# Designing a minibinder against a Brevundimonas DUF6265 domain-containing protein

Target sequence: MPIIAALAAAAALAEPTAADLSWFSGYWLTCEDGQEVSETWSDPRGGLLAGHGMTLAGGRASFEMFRIAPHEGGVAYFAQPGGQPPVIFPATEVTATRAVFVNPENDFPQRITYTLDGDRLTARIDGQMNGQPQDMEWRYRKAELNARCPT

Starting binder sequence: EYNVELDFPDDVSEEEIELIESAIEIFLKNKYSGFIYRFLYALLLETFGEDADEVMNKVVEEQQ

The two are predicted to dock like this:
């Protein structure tokens, strides 16, 4: 009787690269709940995608720089607030339509998930806050660069 | 930590108050994280309705 292998699949999965996340590229806009939220992402260049987010809400604008870049043999999402070191979320899943980035040491969120469906992009955050699960998502549509929400 | 005093509507539960206060604390520690900003504003909008913008302005002005 041969020993039944759990023959580990011989092919190791290749570590993801920024090119695997080219589907991030573009201008993504959501106009839900009277808020204008956008994310702008470059195409992958030299192992990087660079981008920024804008939120117009409450008579205020807020802004964040970010990138997807090499980290520990794979890629990570770098949230780069001005004047602060980046908060790093290593990728734990990358497919043609899904990317998951996790940092268990972050206060909140601990997980960021992007999901692509045609011209729609959903950004979801989740984690624990005071031992309670919390989540939120933004449902973007791909739009022309710098498009505004209708007034 | 933070010195913002908020006048919660009478019908807001202790659990909701604790959530909002925790989100404010995290926002102030991390200052420029867009996700925590978006998360906090959504909570304020649900709890304070049309007053959410004024509350958010108070929180932002109390940043250190």
């Amino acid at each position: 009787m041969p020993i039944i292998a759990a023959l580990a699949a011989a092919a190791a999965l290749a570590e993801p690269t920024a090119a695997d996340l080219s589907w991030f590229s573009g201008y993504w806009l959501t106009c839900e709940d009277g808020q204008e939220v956008s994310e702008t992402w470059s195409d992958p260049r030299g192992g990087l995608l660079a981008g920024h987010g804008m939120t117009l809400a409450g008579g205020r604008a807020s802004f964040e720089m970010f990138r997807i870049a090499p980290h520990e043999g794979g890629v990570a999402y770098f949230a780069q607030p001005g004047g602060q070191p980046p908060v790093i979320f290593p990728a734990t899943e990358v497919t043609a339509t899904r990317a998951v980035f996790v940092n268990p040491e972050n206060d909140f969120p601990q997980r960021i998930t992007y999901t692509l469906d045609g011209d729609r992009l959903t950004a979801r955050i989740d984690g624990q806050m005071n031992g309670q699960p919390q989540d939120m998502e933004w449902r973007y549509r791909k739009a022309e660069l710098n498009a505004r929400c209708p007034t | 930590e933070y010195n913002v005093e908020l006048d919660f509507p009478d019908d807001v539960s202790e659990e909701e108050i604790e959530l909002i206060e925790s989100a404010i604390e995290i926002f102030l520690k991390n200052k420029y994280s867009g996700f925590i900003y978006r998360f906090l504003y959504a909570l304020l909008l649900e709890t304070f309705g049309e007053d959410a913008d004024e509350v958010m302005n108070k929180v932002v002005e109390e940043q250190q």

Every structure and outcome here comes from computational prediction rather than measurement.

## Trial 1: V60W

Is the V60W variant worse at binding the target than the parent sequence, here the starting binder?

Prediction: No, it is about equivalent. In the binder's third helix, valine and tryptophan both rest against target R60, so the large ring finds no new partner. Small gains elsewhere come with losses, including the salt bridge from binder R38 to target E39. V60 stays.

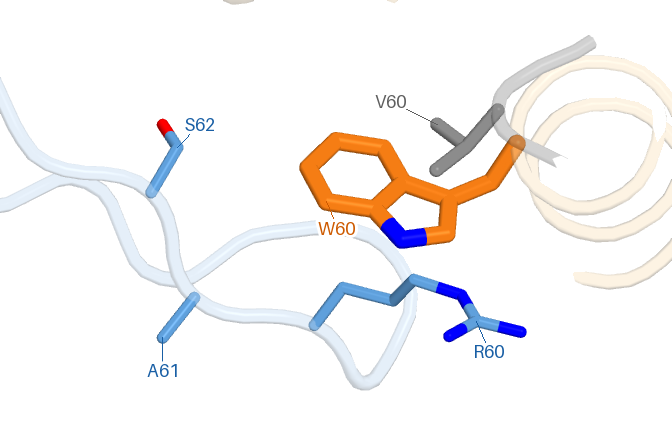
V60W beside target R60, A61 and S62, with the old side chain in gray, the new one in orange and target residues in blue. Only one of the repeated predictions is pictured each time, with dashes for its possible hydrogen bonds; some don't hold up in repeat predictions, and the text doesn't count them.

## Trial 2: I36L

True or false: relative to the parent sequence, I36L would favor binding.

Prediction: False; binding would be essentially unaffected. In the binder's second helix, isoleucine only grazes target F108, while leucine settles against it. That closer hydrophobic contact brings no clear benefit, and I36 stays.

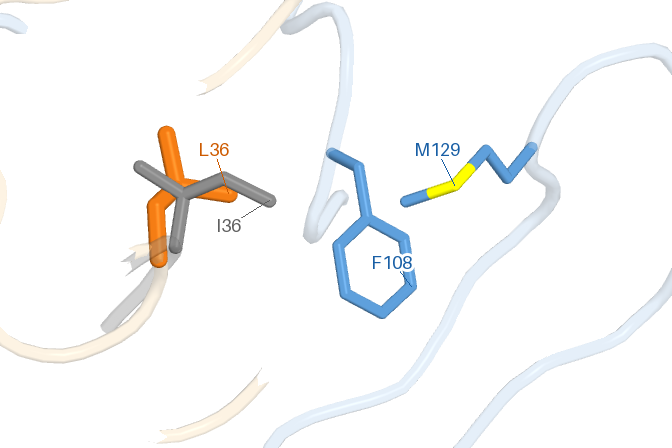
I36L with target F108 and M129.

## Trial 3: I26V

How would I26V change the interaction with the target?

Prediction: It likely wouldn't change it. Valine keeps the first helix in contact with target D107 and M129, suggesting that a shorter hydrophobic side chain suffices. The parent sequence is unchanged.

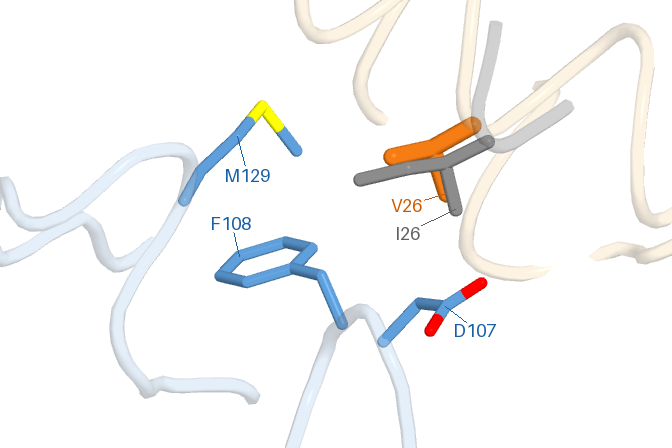
I26V with target D107, F108 and M129.

## Trial 4: Y41Q

How does the Y41Q variant fare against the target compared with the parent sequence?

Prediction: It fares about equally. The second-helix tyrosine lies against target Q35 and A57, which glutamine hardly reaches. This packing seems to contribute little, and the mutation is set aside.

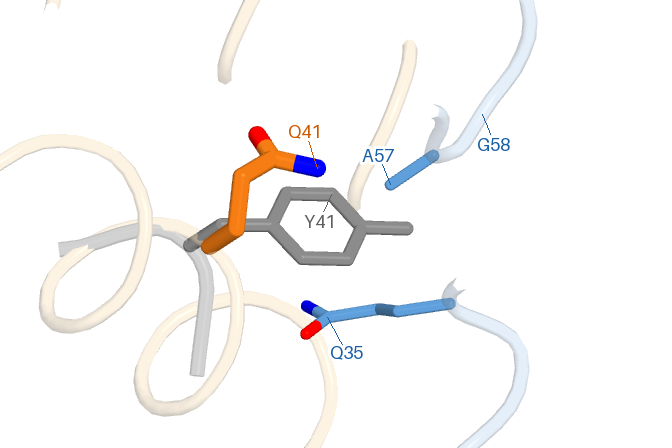
Y41Q with target Q35, A57 and G58.

## Trial 5: Y37L and V60D

Does the variant with Y37L and V60D bind less well than the parent sequence?

Prediction: Yes, it is worse. Binder Y37, in the second helix, covers strand residues T55 and S62 of the target. Leucine leaves them for target R60, with which the new aspartate forms a salt bridge. The lost ring may outweigh that charge pair, but the two effects cannot be separated. Neither mutation is kept.

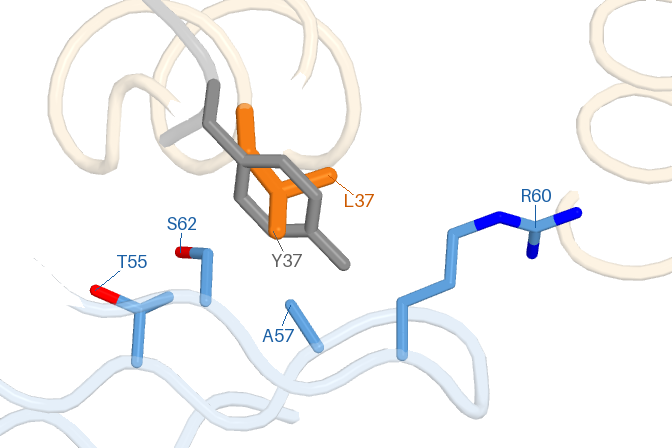
Y37L with target T55, A57, R60 and S62.

## Trial 6: I26E

True or false: I26E would improve on the parent sequence's binding.

Prediction: False; it would disfavor binding. Glutamate still touches target D107 and M129, but brings a negative charge close to the aspartate. Since uncharged valine is tolerated here, repulsion is a likely cause. I26 stays.

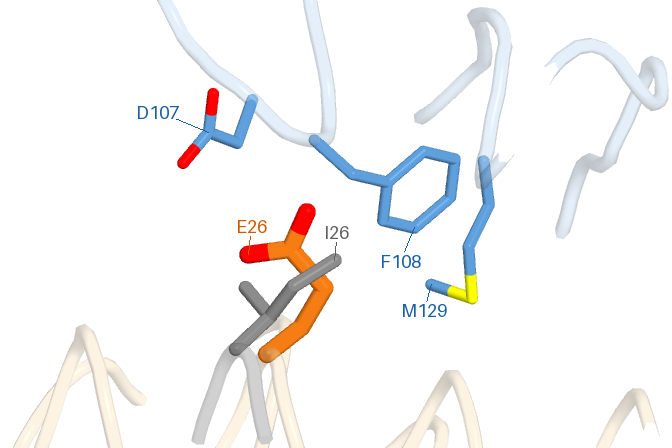
I26E with target D107, F108 and M129.

## Trial 7: F39M

What would F39M do to the interaction with the target?

Prediction: It would weaken it. From the second helix, binder F39 nestles among target F108, I125, M129, Q134 and M136. Methionine loses I125, and binder R38 loses its salt bridge. A flexible chain probably fills this largely hydrophobic patch less well than a broad ring, and F39 is retained.

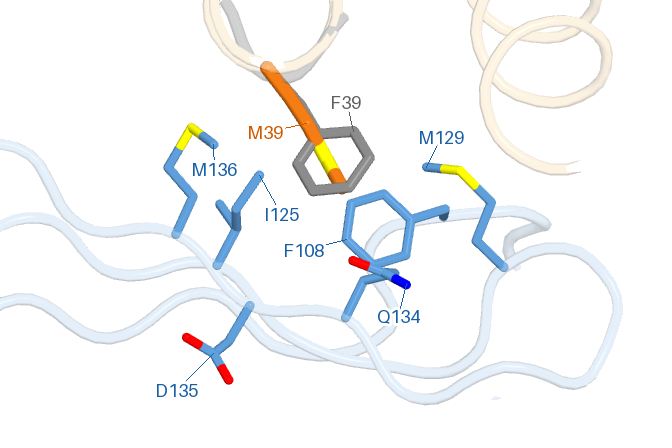
F39M with target F108, I125, M129, Q134, D135 and M136.

## Trial 8: E15G and N57P

How does the variant with E15G and N57P compare with the parent sequence?

Prediction: It fares about equally. Binder position 15, in the first helix, has no lasting target contact either way. In the third helix, N57 only brushes target G58 and R60, whereas proline comes with a backbone hydrogen bond to R60. Other contacts disappear, including a hydrogen bond from binder G34 to target E64. Neither mutation is carried forward.

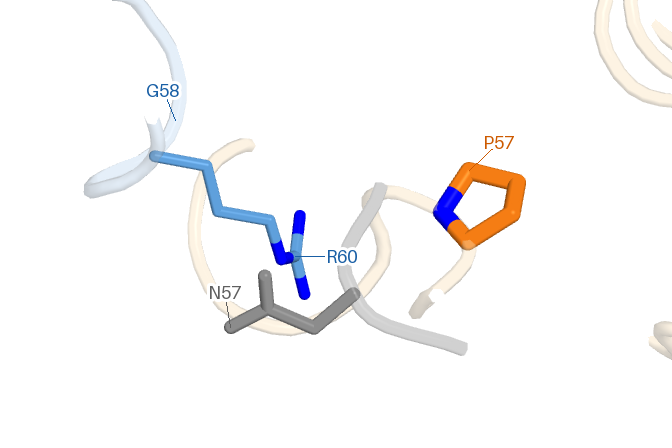
N57P with target G58 and R60.

## Trial 9: A42G

Is the A42G variant a poorer binder than the parent sequence?

Prediction: No, it is better. The second-helix alanine sits against target M136, while glycine makes only glancing contact with M136 and Q35. Elsewhere, binder K31 reaches target Q84 and binder R38 gains a hydrogen bond to target T55, though binder Y32 leaves target P81. Removing the methyl group may let the helix settle differently. A42G joins the parent sequence.

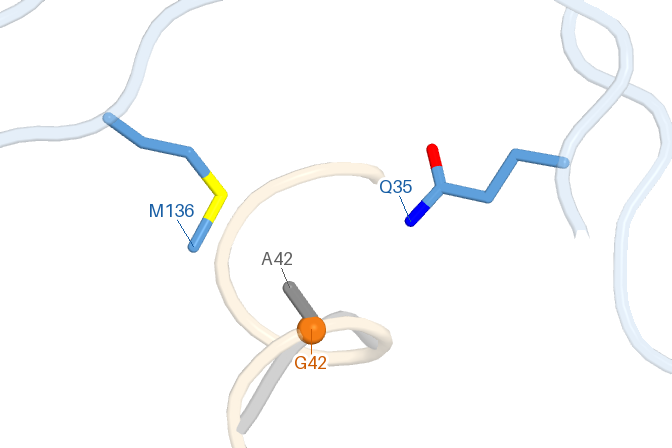
A42G with target Q35 and M136.

## Trial 10: F35Y

True or false: relative to the parent sequence, F35Y would favor binding.

Prediction: False; it would disfavor binding. Binder F35, in the second helix, occupies a pocket lined by target Y77, I112, I125 and W138. Tyrosine adds hydrogen bonds to target E39 and Y114 but loses contact with Y77. Those bonds may not repay the cost of burying a hydroxyl at the ring's tip. The mutation is dropped.

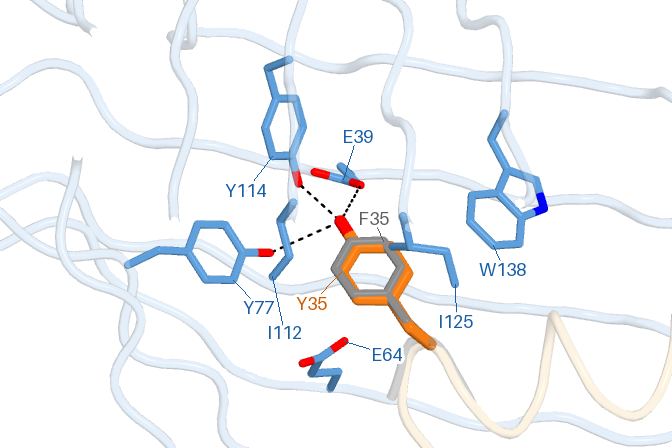
F35Y with target E39, E64, Y77, I112, Y114, I125 and W138.

## Trial 11: S22G

How would S22G change the interaction with the target?

Prediction: It would weaken it. The first-helix serine touches target M129 and hydrogen-bonds to target N130. Glycine has no side chain for either job and may also loosen the helix. S22 stays.

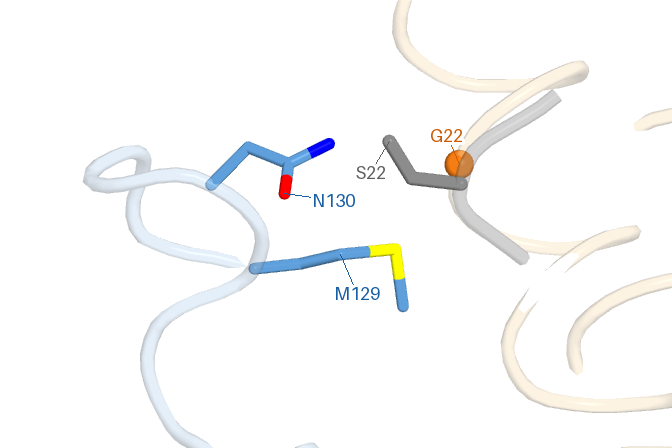
S22G with target M129 and N130.

## Trial 12: F35I and Y37Q

How does the variant with F35I and Y37Q fare against the parent sequence?

Prediction: It fares far worse. Isoleucine contacts target E64, P109 and I125 but gives up Y77, I112 and W138. Glutamine hydrogen-bonds to target S62 but loses the tyrosine's packing and its hydrogen bond to the backbone of target A57. Binder R38 also loses its links to target E39 and T55. Either mutation could contribute, and both are discarded.

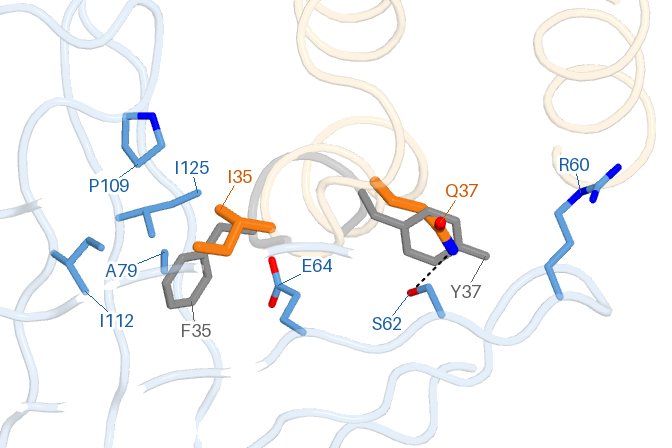
F35I and Y37Q with target R60, S62, E64, A79, P109, I112 and I125.

## Trial 13: G34L

Is the G34L variant worse at binding than the parent sequence?

Prediction: Yes, it is worse. In the second helix, glycine scarcely meets target E64. Leucine lies across target G53, S62, F63 and E64, with a backbone hydrogen bond to E64. Binder Y37 and Y41 lose contacts with target A57 and G58, respectively, but the contacts give no clear explanation for the decline. The parent sequence is unchanged.

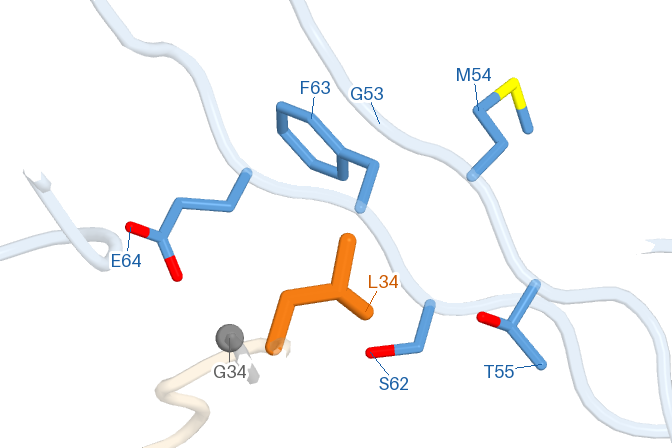
G34L with target G53, M54, T55, S62, F63 and E64.

## Trial 14: N57Y

True or false: N57Y would improve on the parent sequence's binding.

Prediction: False; it would disfavor binding. In the current parent sequence, N57 hydrogen-bonds to target R60, whereas tyrosine only leans on it. The earlier proline variant has a hydrogen bond here and holds level, so a polar link may matter more than bulk. N57 stays.

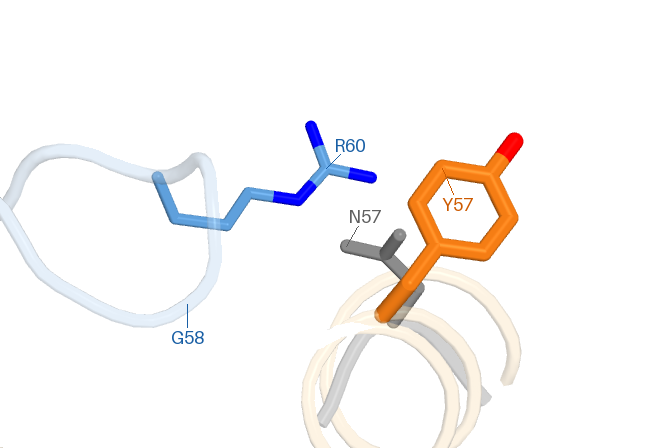
N57Y with target G58 and R60.

## Trial 15: F35L

What would F35L do to the interaction with the target?

Prediction: It would weaken it greatly. Leucine touches target P109 and makes a backbone hydrogen bond to target E64, but loses the ring's contacts with Y77, I112, I125 and W138. Hydrophobicity alone seems insufficient when the side chain cannot fill the pocket. The mutation is dropped.

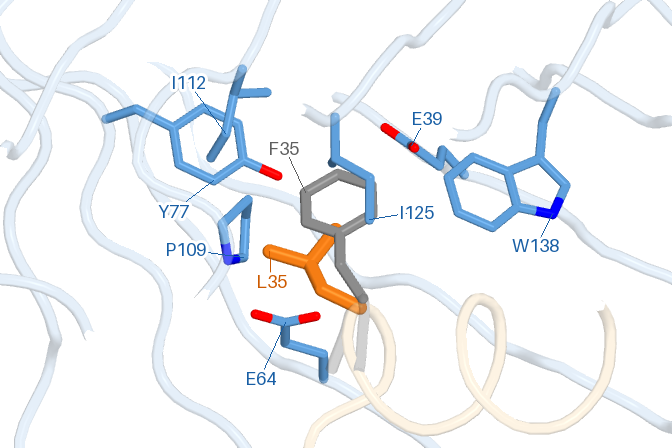
F35L with target E39, E64, Y77, P109, I112, I125 and W138.

## Trial 16: G34L and E62Y

How does the variant with G34L and E62Y compare with the parent sequence?

Prediction: It fares better. Where glycine hardly touches the target, leucine covers G53, M54, S62 and F63 and makes a backbone hydrogen bond to E64. Binder Y32, F35 and Y37 gain contacts with target P81, P109 and R60, respectively.

Binder position 62, in the third helix, has no stable target contact before or after. Yet G34L alone is predicted to hurt, so E62Y makes the difference in this pairing, for reasons its contacts do not reveal. Both mutations enter the parent sequence.

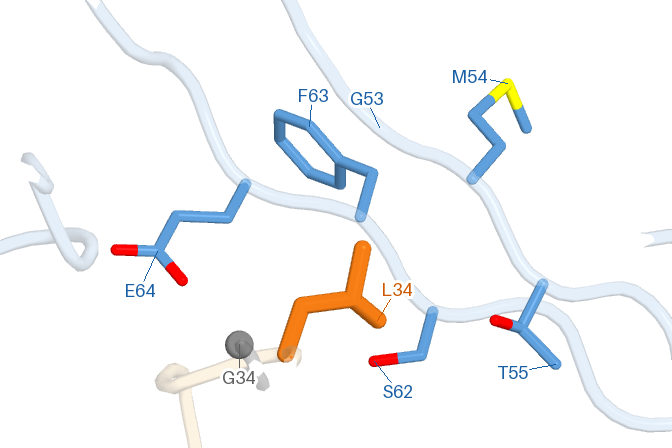
G34L with target G53, M54, T55, S62, F63 and E64.

## Trial 17: Y37F

Does the Y37F variant bind less well than the parent sequence?

Prediction: Yes, it is worse. Phenylalanine still covers target T55 and S62 but cannot make the tyrosine's hydrogen bond to target R60. The salt bridge from binder D53 to that arginine also goes. The hydroxyl appears useful on this polar surface, and Y37 stays.

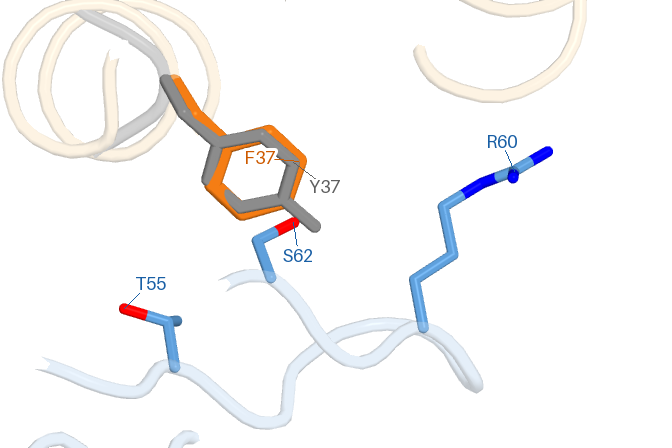
Y37F with target T55, R60 and S62.

## Trial 18: F35W

True or false: relative to the parent sequence, F35W would favor binding.

Prediction: True. Tryptophan keeps the contacts with target P109, I112, I125 and W138, extends to E39 and A123, and hydrogen-bonds to Y77. The larger ring probably fills the pocket more fully while finding a partner for its NH group. Binder Y37 and D53 lose their bonds to target R60, but binder E61 gains a salt bridge to it. F35W is kept.

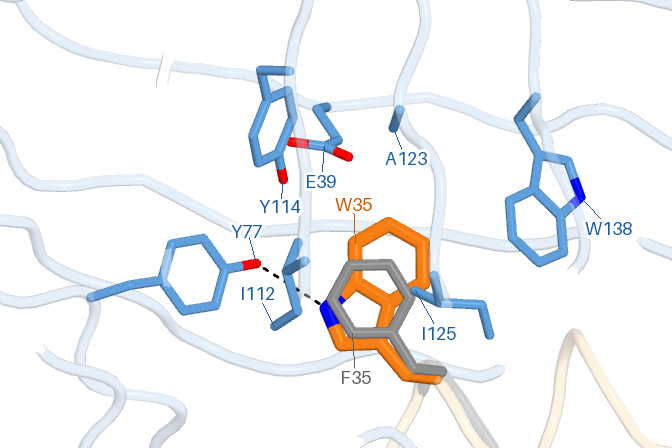
F35W with target E39, Y77, I112, Y114, A123, I125 and W138.

## What this target wants from a binder

The best design carries G34L, F35W, A42G and E62Y. It is predicted to bind far better than the starting binder, with a confidently modelled interface.

Final sequence: EYNVELDFPDDVSEEEIELIESAIEIFLKNKYSLWIYRFLYGLLLETFGEDADEVMNKVVEYQQ

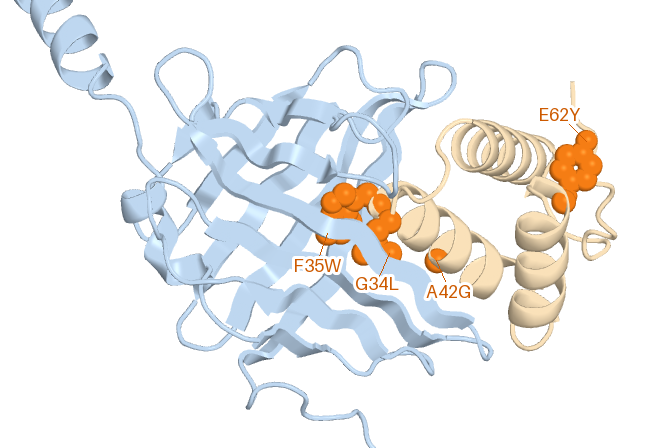
The final complex, with the target in pale blue, the binder in pale orange and side chains that differ from the start as orange spheres.

The predictions favor an interface centered on the binder's second helix. Position 35 needs a large aromatic, preferably tryptophan, for the pocket around target I112, I125 and W138. Position 39 prefers phenylalanine to methionine, position 37 prefers tyrosine, and position 42 prefers glycine to alanine. Leucine at 34 is favored only alongside tyrosine at 62. Binder R38, never mutated, supplies a salt bridge to target E39 and several hydrogen bonds.

On the flanks, the predictions favor serine at 22 for target N130, an uncharged hydrophobic residue at 26, and a hydrogen bond from position 57 to target R60. Positions 36, 41 and 60 tolerate the single mutations tried. They argue against leucine or tyrosine at 35, losing the hydroxyl at 22 or 37, tyrosine at 57, and a negative charge beside target D107.